A minibinder at the surface of a response regulator

The target is a two-component system response regulator from Sphingomonas turrisvirgatae: MLVVEDNELNLKLFCDLLRAHGYETAPVRDGREAVSTARTFAPDLVITDIQLPHISGLDIIGRMKSDGMLKKVPIMAVTAYAGQDDEARVRAAGANAYVTKPISVMRFVEEVQALI

The starting binder is a helical protein of 72 residues: SKLSEKEREEIAREILIKPAEEQVDLIEKYFKKKGSKKAKLVEYYTKAFKKVKSFDQKFFIFQFLLDLYQRQ

The predicted pose of the binder on its target:
């Protein structure tokens, strides 16, 4: 699992949660490194926050889905925005799943399981 | 899991409306009873819970602690 999250505590929480459920993780705090890290790590799933400094998670999704190596890798978006227009924009960028904050841990794990 | 998603959310919300000292006391009471492998995570996130102010982060920490507790 590749996890893109700029907040150190949230990144640790995501990674500790995924590892508790038996998944290996690659943490990425700087979204500008997400695509290059994904090409090296070769993840089975990408989990990205949409609200990131410097680069939008939407741009990361679009770049991965346009990448010949990464385009088949499922992407889960995590966002503070819960509106239906926000979900539509995230899915139009190529996201395969959408999870809103505050994070329901049970729903998050279920969505991970459904994508892999 | 013995608890549904709705039940976990209700428990978290019920605890998070209490005074901060009571929230910490409940977390320590219910989650620190376990010994070995998970004790370091519980200790780390109990300390983090005391420091964070954001409802979203408190909610995420509490949900994670509850998930750890129920998966034993």
């Amino acid at each position: 699992m590749l996890v893109v999250e700029d907040n150190e505590l949230n990144l640790k929480l995501f990674c500790d949660l995924l590892r508790a459920h038996g998944y290996e993780t690659a943490p990425v705090r700087d979204g500008r490194e997400a695509v290059s890290t994904a090409r090296t790590f070769a993840p089975d799933l990408v989990i990205t926050d949409i609200q990131l400094p410097h680069i939008s998670g939407l741009d990361i999704i679009g770049r991965m889905k346009s990448d010949g190596m990464l385009k088949k890798v499922p992407i889960m978006a995590v966002t503070a925005y819960a509106g239906q227009d926000d979900e539509a924009r995230v899915r139009a960028a190529g996201a395969n799943a959408y999870v809103t904050k505050p994070i329901s841990v049970m729903r998050f794990v279920e969505e991970v399981q459904a994508l892999i | 899991s013995k608890l549904s998603e709705k039940e976990r959310e209700e428990i978290a919300r019920e605890i998070l409306i209490k005074p901060a000292e009571e929230q910490v006391d409940l977390i320590e009471k219910y989650f620190k009873k376990k010994g070995s492998k998970k004790a370091k995570l519980v200790e780390y996130y109990t300390k983090a819970f005391k420091k964070v102010k954001s409802f979203d982060q408190k909610f995420f920490i509490f949900q994670f602690l509850l998930d750890l507790y129920q998966r034993q």

The site combines a helical face of the target, bearing Lys12, Leu13, Phe14, Asp16 and Leu17, with the stretch from Pro102 to Met106. Binder helix 4 lies across its hydrophobic centre, helix 3 meets target Lys12 and Asp16, and helix 1 reaches target Met106. All structures and outcomes here are computed predictions, unverified by experiment. Each variant carries binder substitutions made on the baseline, the best design so far.

If the binder is edited by Ser4→Asp/Ile61→Phe/Leu68→Met, it is predicted to bind far less strongly. No reliable complex emerges. Binder Ile61 normally rests against target Leu13, while the other two positions only graze the target. A bulkier ring may crowd that leucine, but the substitutions cannot be separated.

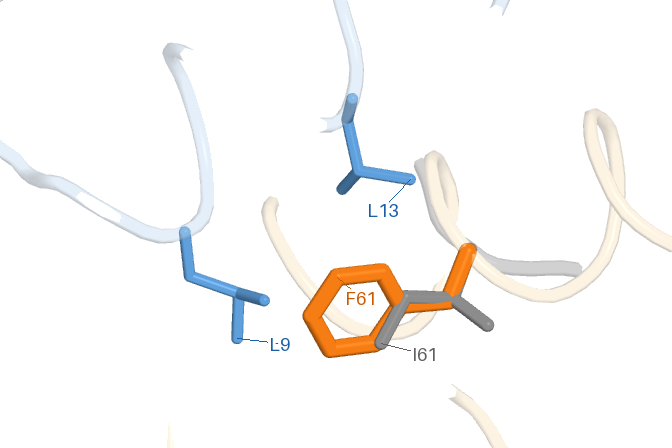
Ile61→Phe beside target Leu9 and Leu13, with the old side chain gray, the new one orange and target residues blue. In every panel, a dashed line is a polar contact in that particular model; the text goes by what most predictions agree on, which may be fewer bonds.

The prediction for Tyr45→Arg/Ala48→Ile/Gln57→Leu is a large setback, with no dependable placement of the binder. In the baseline, Tyr45 hydrogen-bonds to target Asp16 and the Lys12 backbone, and Gln57 to target Asn7 and Asn10. A leucine side chain cannot form such bonds, so several losses may contribute.

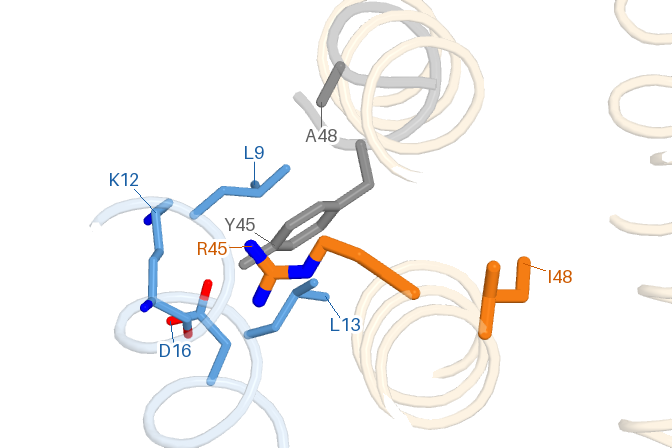
Tyr45→Arg/Ala48→Ile overlaid on the baseline pose, with target Leu9, Lys12, Leu13 and Asp16.

The Asp56→Trp variant is modelled to bind less strongly than the baseline. The aspartate touches target Pro102; tryptophan also reaches target Asn10, Phe14, Lys101 and Ile103, bonding to the Ile103 backbone. Despite further gains along helix 4, the hydrogen bonds from binder Gln57 to target Asn7 and from binder Glu5 to target Ser104 disappear. Accommodating the ring may cost more than its contacts return.

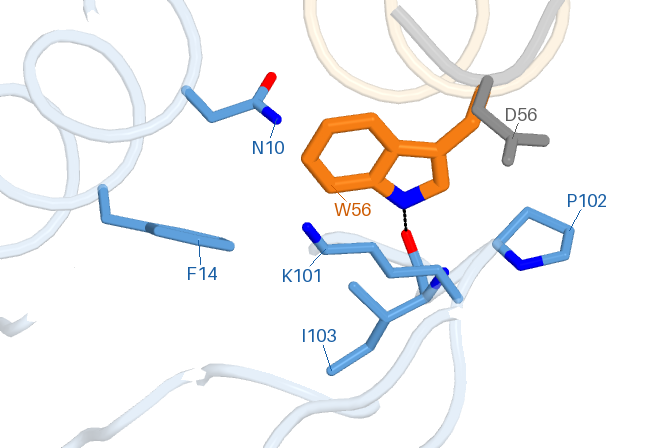
Asp56→Trp with target Asn10, Phe14, Lys101, Pro102 and Ile103.

If the binder receives Tyr45→Arg alone, it is expected to bind far less strongly. Its position on the target becomes uncertain. Besides hydrogen bonding, the tyrosine lies against target Lys12, Leu13 and Asp16. Arginine could in principle pair with that aspartate, but probably replaces the flat ring poorly and brings positive charge near the lysine.

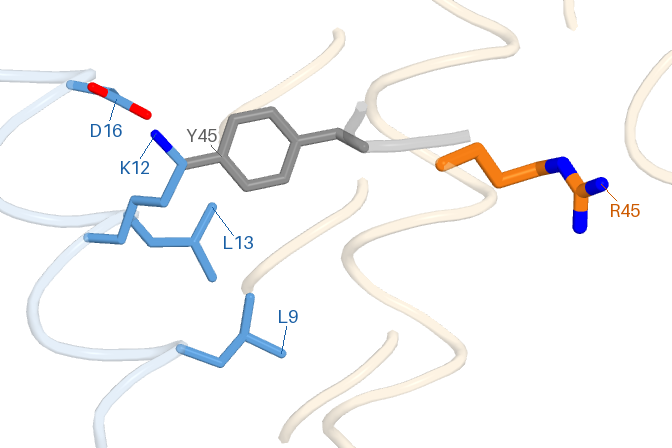
Tyr45→Arg overlaid on the baseline pose, with target Leu9, Lys12, Leu13 and Asp16.

For Leu41→His/Phe60→Val, the computed result is a setback. Binder Phe60 spans target Leu13, Phe14, Ile103 and Val105, whereas valine reaches only Leu13 and Ile103. Histidine also gives up the contact of binder Leu41 with target Asp16. An underfilled hydrophobic centre is a plausible cause, though neither substitution is isolated.

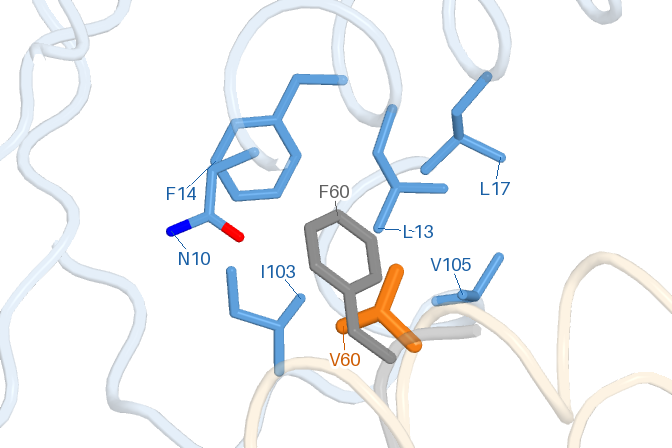
Phe60→Val with target Asn10, Leu13, Phe14, Leu17, Ile103 and Val105.

The Leu3→Met/Glu5→Met/Tyr45→Phe/Val52→Ala variant is predicted to bind far less strongly than the baseline. Binder Met5 still touches target Met106 but lacks the glutamate's bond to target Ser104. Binder Phe45 holds no lasting contact at all, which suggests that the tyrosine hydroxyl helps seat the ring, although the other substitutions may share the blame.

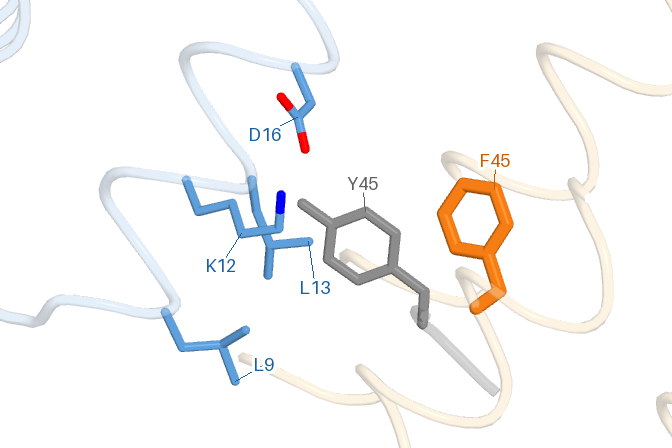
Tyr45→Phe with target Leu9, Lys12, Leu13 and Asp16.

If edited by Leu3→Met/Tyr45→Gln/Ile61→Gln, the binder is expected to bind far less strongly. It finds no convincing orientation. Binder Tyr45 and Ile61 both cover target Leu13, and flexible, polar glutamines probably make poor partners for that hydrocarbon surface.

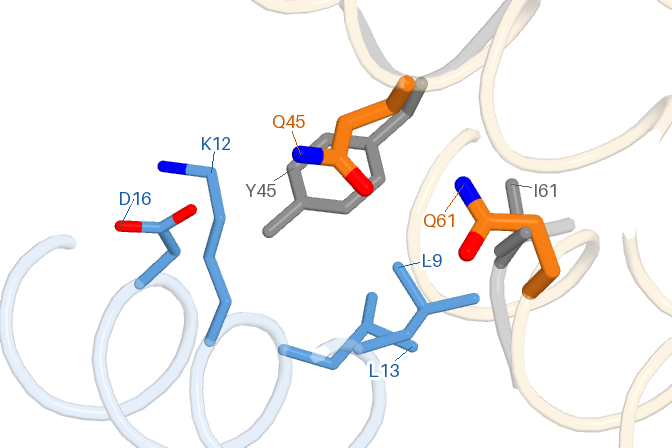
Tyr45→Gln/Ile61→Gln overlaid on the baseline pose, with target Leu9, Lys12, Leu13 and Asp16.

The prediction for Ile11→Leu is an improvement, and this variant becomes the baseline. Neither side chain at this helix 1 position keeps contact with the target, so the interface does not explain the gain. Leucine's greater preference for helices may help.

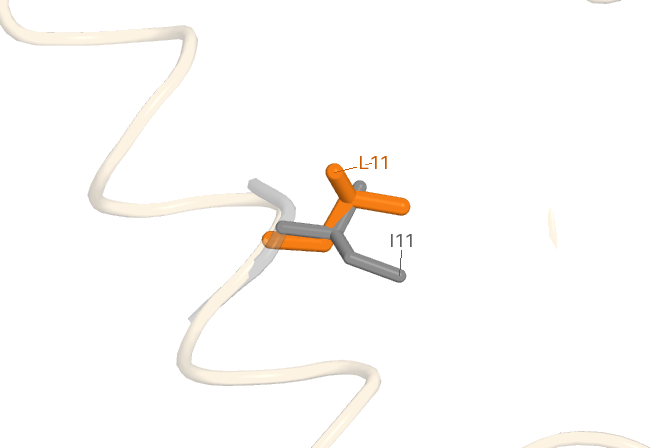
Ile11→Leu, with no target residue near enough to draw.

The Phe64→Asn variant is modelled to bind far less strongly than the baseline, and its bound arrangement is unresolved. The phenylalanine, on helix 4, lies against target Leu13, Asp16 and Leu17. A small polar amide probably leaves this largely nonpolar patch poorly covered.

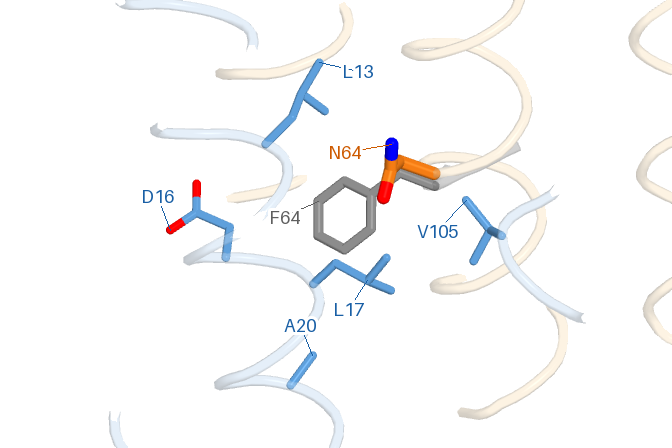
Phe64→Asn overlaid on the baseline pose, with target Leu13, Asp16, Leu17, Ala20 and Val105.

If the binder receives Glu5→Phe/Ala48→Leu/Phe59→Leu/Phe60→Val, it is predicted to bind far less strongly. Binder Leu48 gains a firmer contact with target Leu9, but position 59 loses target Ile103, and position 60 exchanges target Phe14 and Val105 for Pro102. Binder Tyr45 also lets go of target Lys12. The new contacts apparently cannot offset thinner aromatic packing and a disturbed tyrosine.

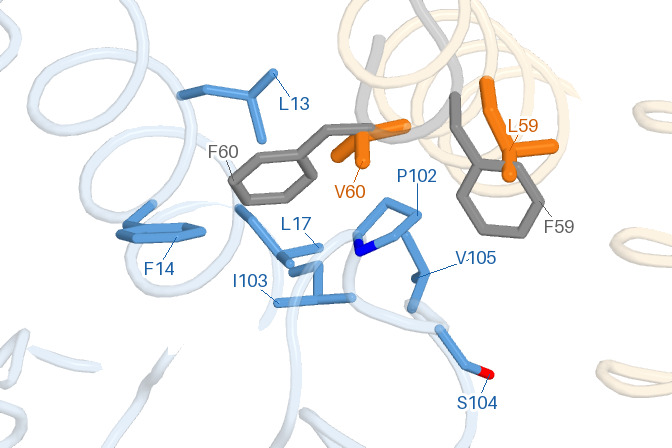
Phe59→Leu/Phe60→Val with target Leu13, Phe14, Leu17 and Pro102 through Val105.

For Glu5→Pro/Glu21→Lys/Thr46→Ala/Phe64→Leu, the computed result is an improvement, and all four enter the baseline. Binder Leu64 retains only target Leu17 but, unlike asparagine, remains hydrophobic, and binder Phe60 now reaches that leucine too. Proline keeps the contact with target Met106 and removes a negative charge near target Glu110, while binder Glu9 takes over the bond to target Ser104. Binder positions 21 and 46 make no regular contact. Relieved repulsion and repacking may both help, but no single substitution can be credited.

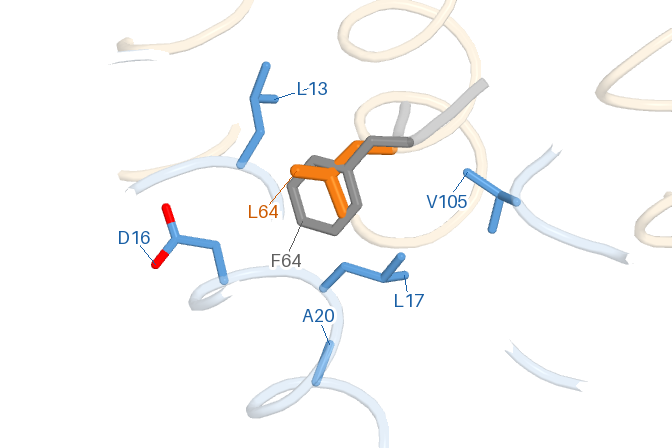
Phe64→Leu with target Leu13, Asp16, Leu17, Ala20 and Val105.

The Asp56→Leu/Phe59→Gln/Leu64→Met variant is expected to bind far less strongly than the baseline. It cannot be placed reliably. Binder Asp56 and Phe59 normally meet the target loop at Pro102, and binder Leu64 meets target Leu17. Replacing the ring over target Pro102 and Ile103 with a polar group is one likely cost.

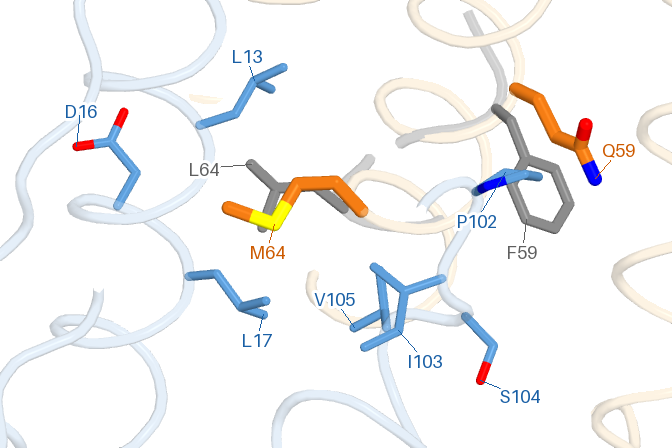
Phe59→Gln/Leu64→Met with target Leu13, Asp16, Leu17 and Pro102 through Val105.

If edited by Glu28→Asp/Phe62→Leu/Asp67→Leu, the binder is predicted to bind more strongly, and all three are carried forward. Position 67 trades a hydrogen bond to target His21 for glancing contact with target Leu17, Ala20 and His21, while the other two stay off the interface. That bond appears dispensable, but the contacts leave the gain unexplained.

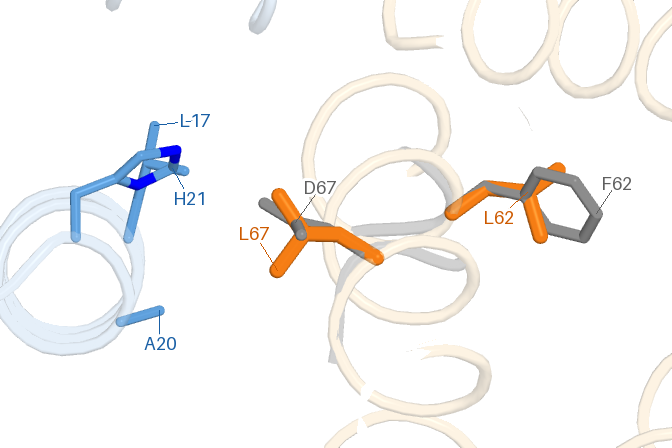
Phe62→Leu/Asp67→Leu with target Leu17, Ala20 and His21.

The prediction for Glu9→Leu/Phe60→Leu/Gln63→Lys/Leu64→Arg is a large setback, without a trustworthy complex. In the baseline, Glu9 bonds to target Ser104, and Gln63 to the backbone of target Ile103 and Val105. The variant replaces both partners, shrinks the central side chain and puts positive charges beside target Leu17 and Val105. Any of these could be damaging.

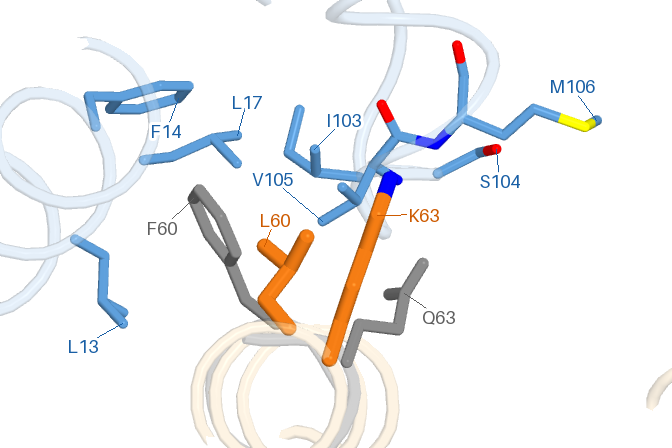
Phe60→Leu/Gln63→Lys overlaid on the baseline pose, with target Leu13, Phe14, Leu17 and Ile103 through Met106.

The Pro5→Ala/Asp56→Glu variant is modelled to bind about as strongly as the baseline, which is retained. Alanine still touches target Met106, and glutamate still touches target Pro102. Unchanged partners and conserved charge are consistent with the neutral result.

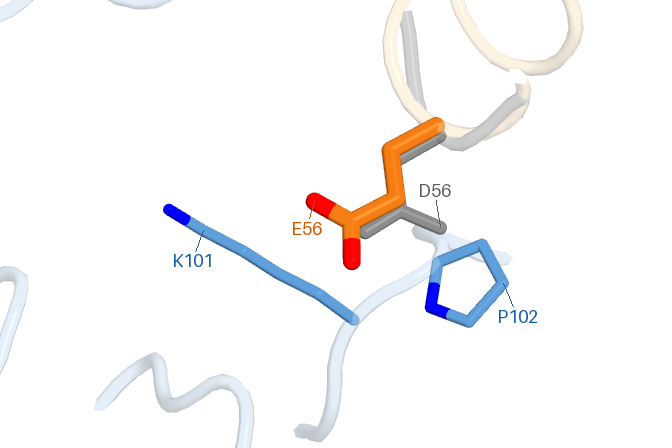
Asp56→Glu with target Lys101 and Pro102.

If the binder receives Leu26→Phe/Glu43→Asp/Tyr69→Ala, it is expected to bind about as strongly as before, and the baseline stands. These positions, on helices 2, 3 and 4, have no persistent contact with the target in either form.

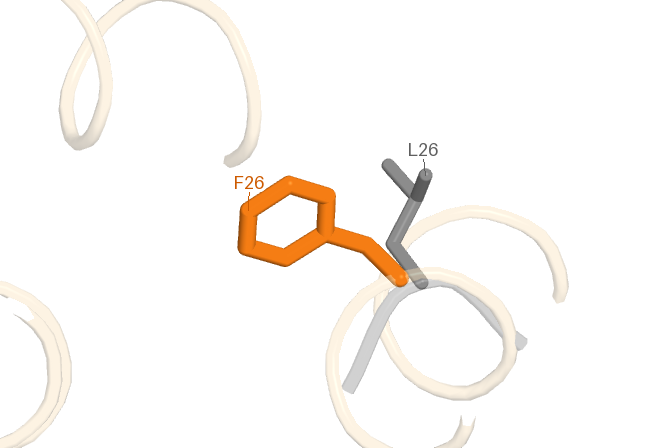
Leu26→Phe, with no target residue near enough to draw.

For Tyr45→Asp/Phe55→Leu/Phe59→Trp/Ile61→Lys, the computed result is a large setback. No well-defined complex is found. Judging from the baseline, the new aspartate would face the like charge of target Asp16, and the lysine would meet hydrophobic target Leu13. Both rings against target Pro102 change as well, so the cause may be shared.

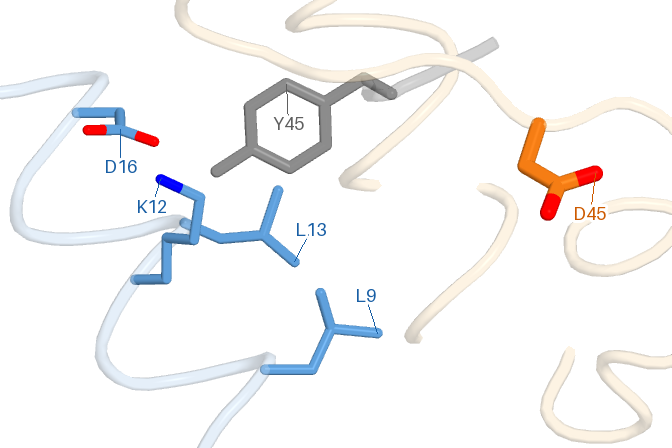
Tyr45→Asp overlaid on the baseline pose, with target Leu9, Lys12, Leu13 and Asp16.

The Asp25→Glu/Leu66→Phe variant is predicted to bind more strongly than the baseline, and replaces it. Neither position, on helices 2 and 4, engages the target consistently before or after, and binder Lys6 loses a contact with target Met106. The contacts offer no explanation; an effect within the binder's own fold is possible.

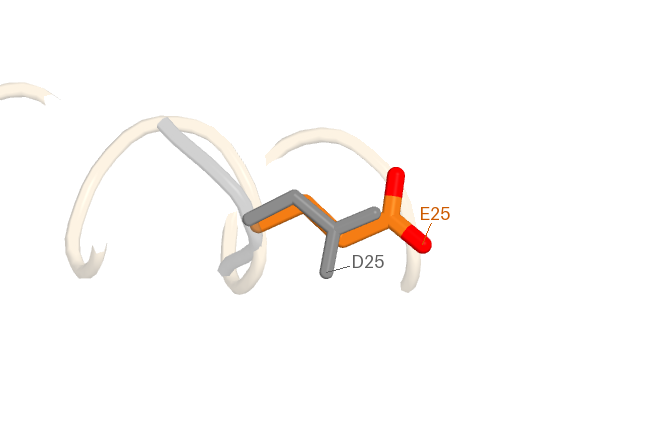
Asp25→Glu, with no target residue near enough to draw.

The best design overall is predicted to bind far more strongly than the starting binder. It carries Glu5→Pro/Ile11→Leu/Glu21→Lys/Asp25→Glu/Glu28→Asp/Thr46→Ala/Phe62→Leu/Phe64→Leu/Leu66→Phe/Asp67→Leu.

Its sequence is: SKLSPKEREELAREILIKPAKEQVELIDKYFKKKGSKKAKLVEYYAKAFKKVKSFDQKFFILQLLFLLYQRQ

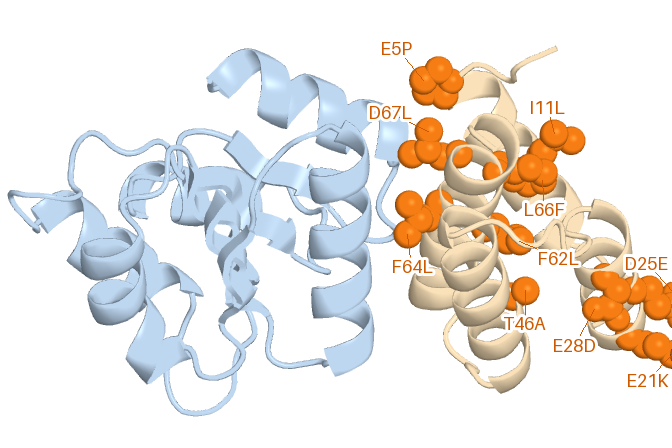
The final complex, with the target pale blue, the binder pale orange and side chains that differ from the start as orange spheres.

The predictions favor a binder that covers this target's hydrophobic centre with aromatic and aliphatic side chains. Binder Phe60 bridges the target's Leu13, Phe14 and Leu17 to its Ile103 and Val105. Binder Phe55 and Phe59 cover target Pro102, binder Ile61 meets target Leu13, and a nonpolar residue at binder position 64, leucine or phenylalanine, meets target Leu17. Around this centre they favor hydrogen-bonding partners: Tyr45 for target Asp16 and the Lys12 backbone, Gln57 for target Asn7 and Asn10, Gln63 for the backbone of target Ile103 and Val105, and Glu9 for target Ser104. Single substitutions support the roles of binder positions 45 and 64, while the others rest on contacts and combined changes.

The predictions argue against replacing binder Tyr45, shrinking Phe59 or Phe60, placing polar or charged groups at positions 61 and 64, or putting tryptophan at position 56, where either acidic residue serves. They favor keeping the central contacts and varying the rim and the positions away from the target, where most of the retained substitutions lie.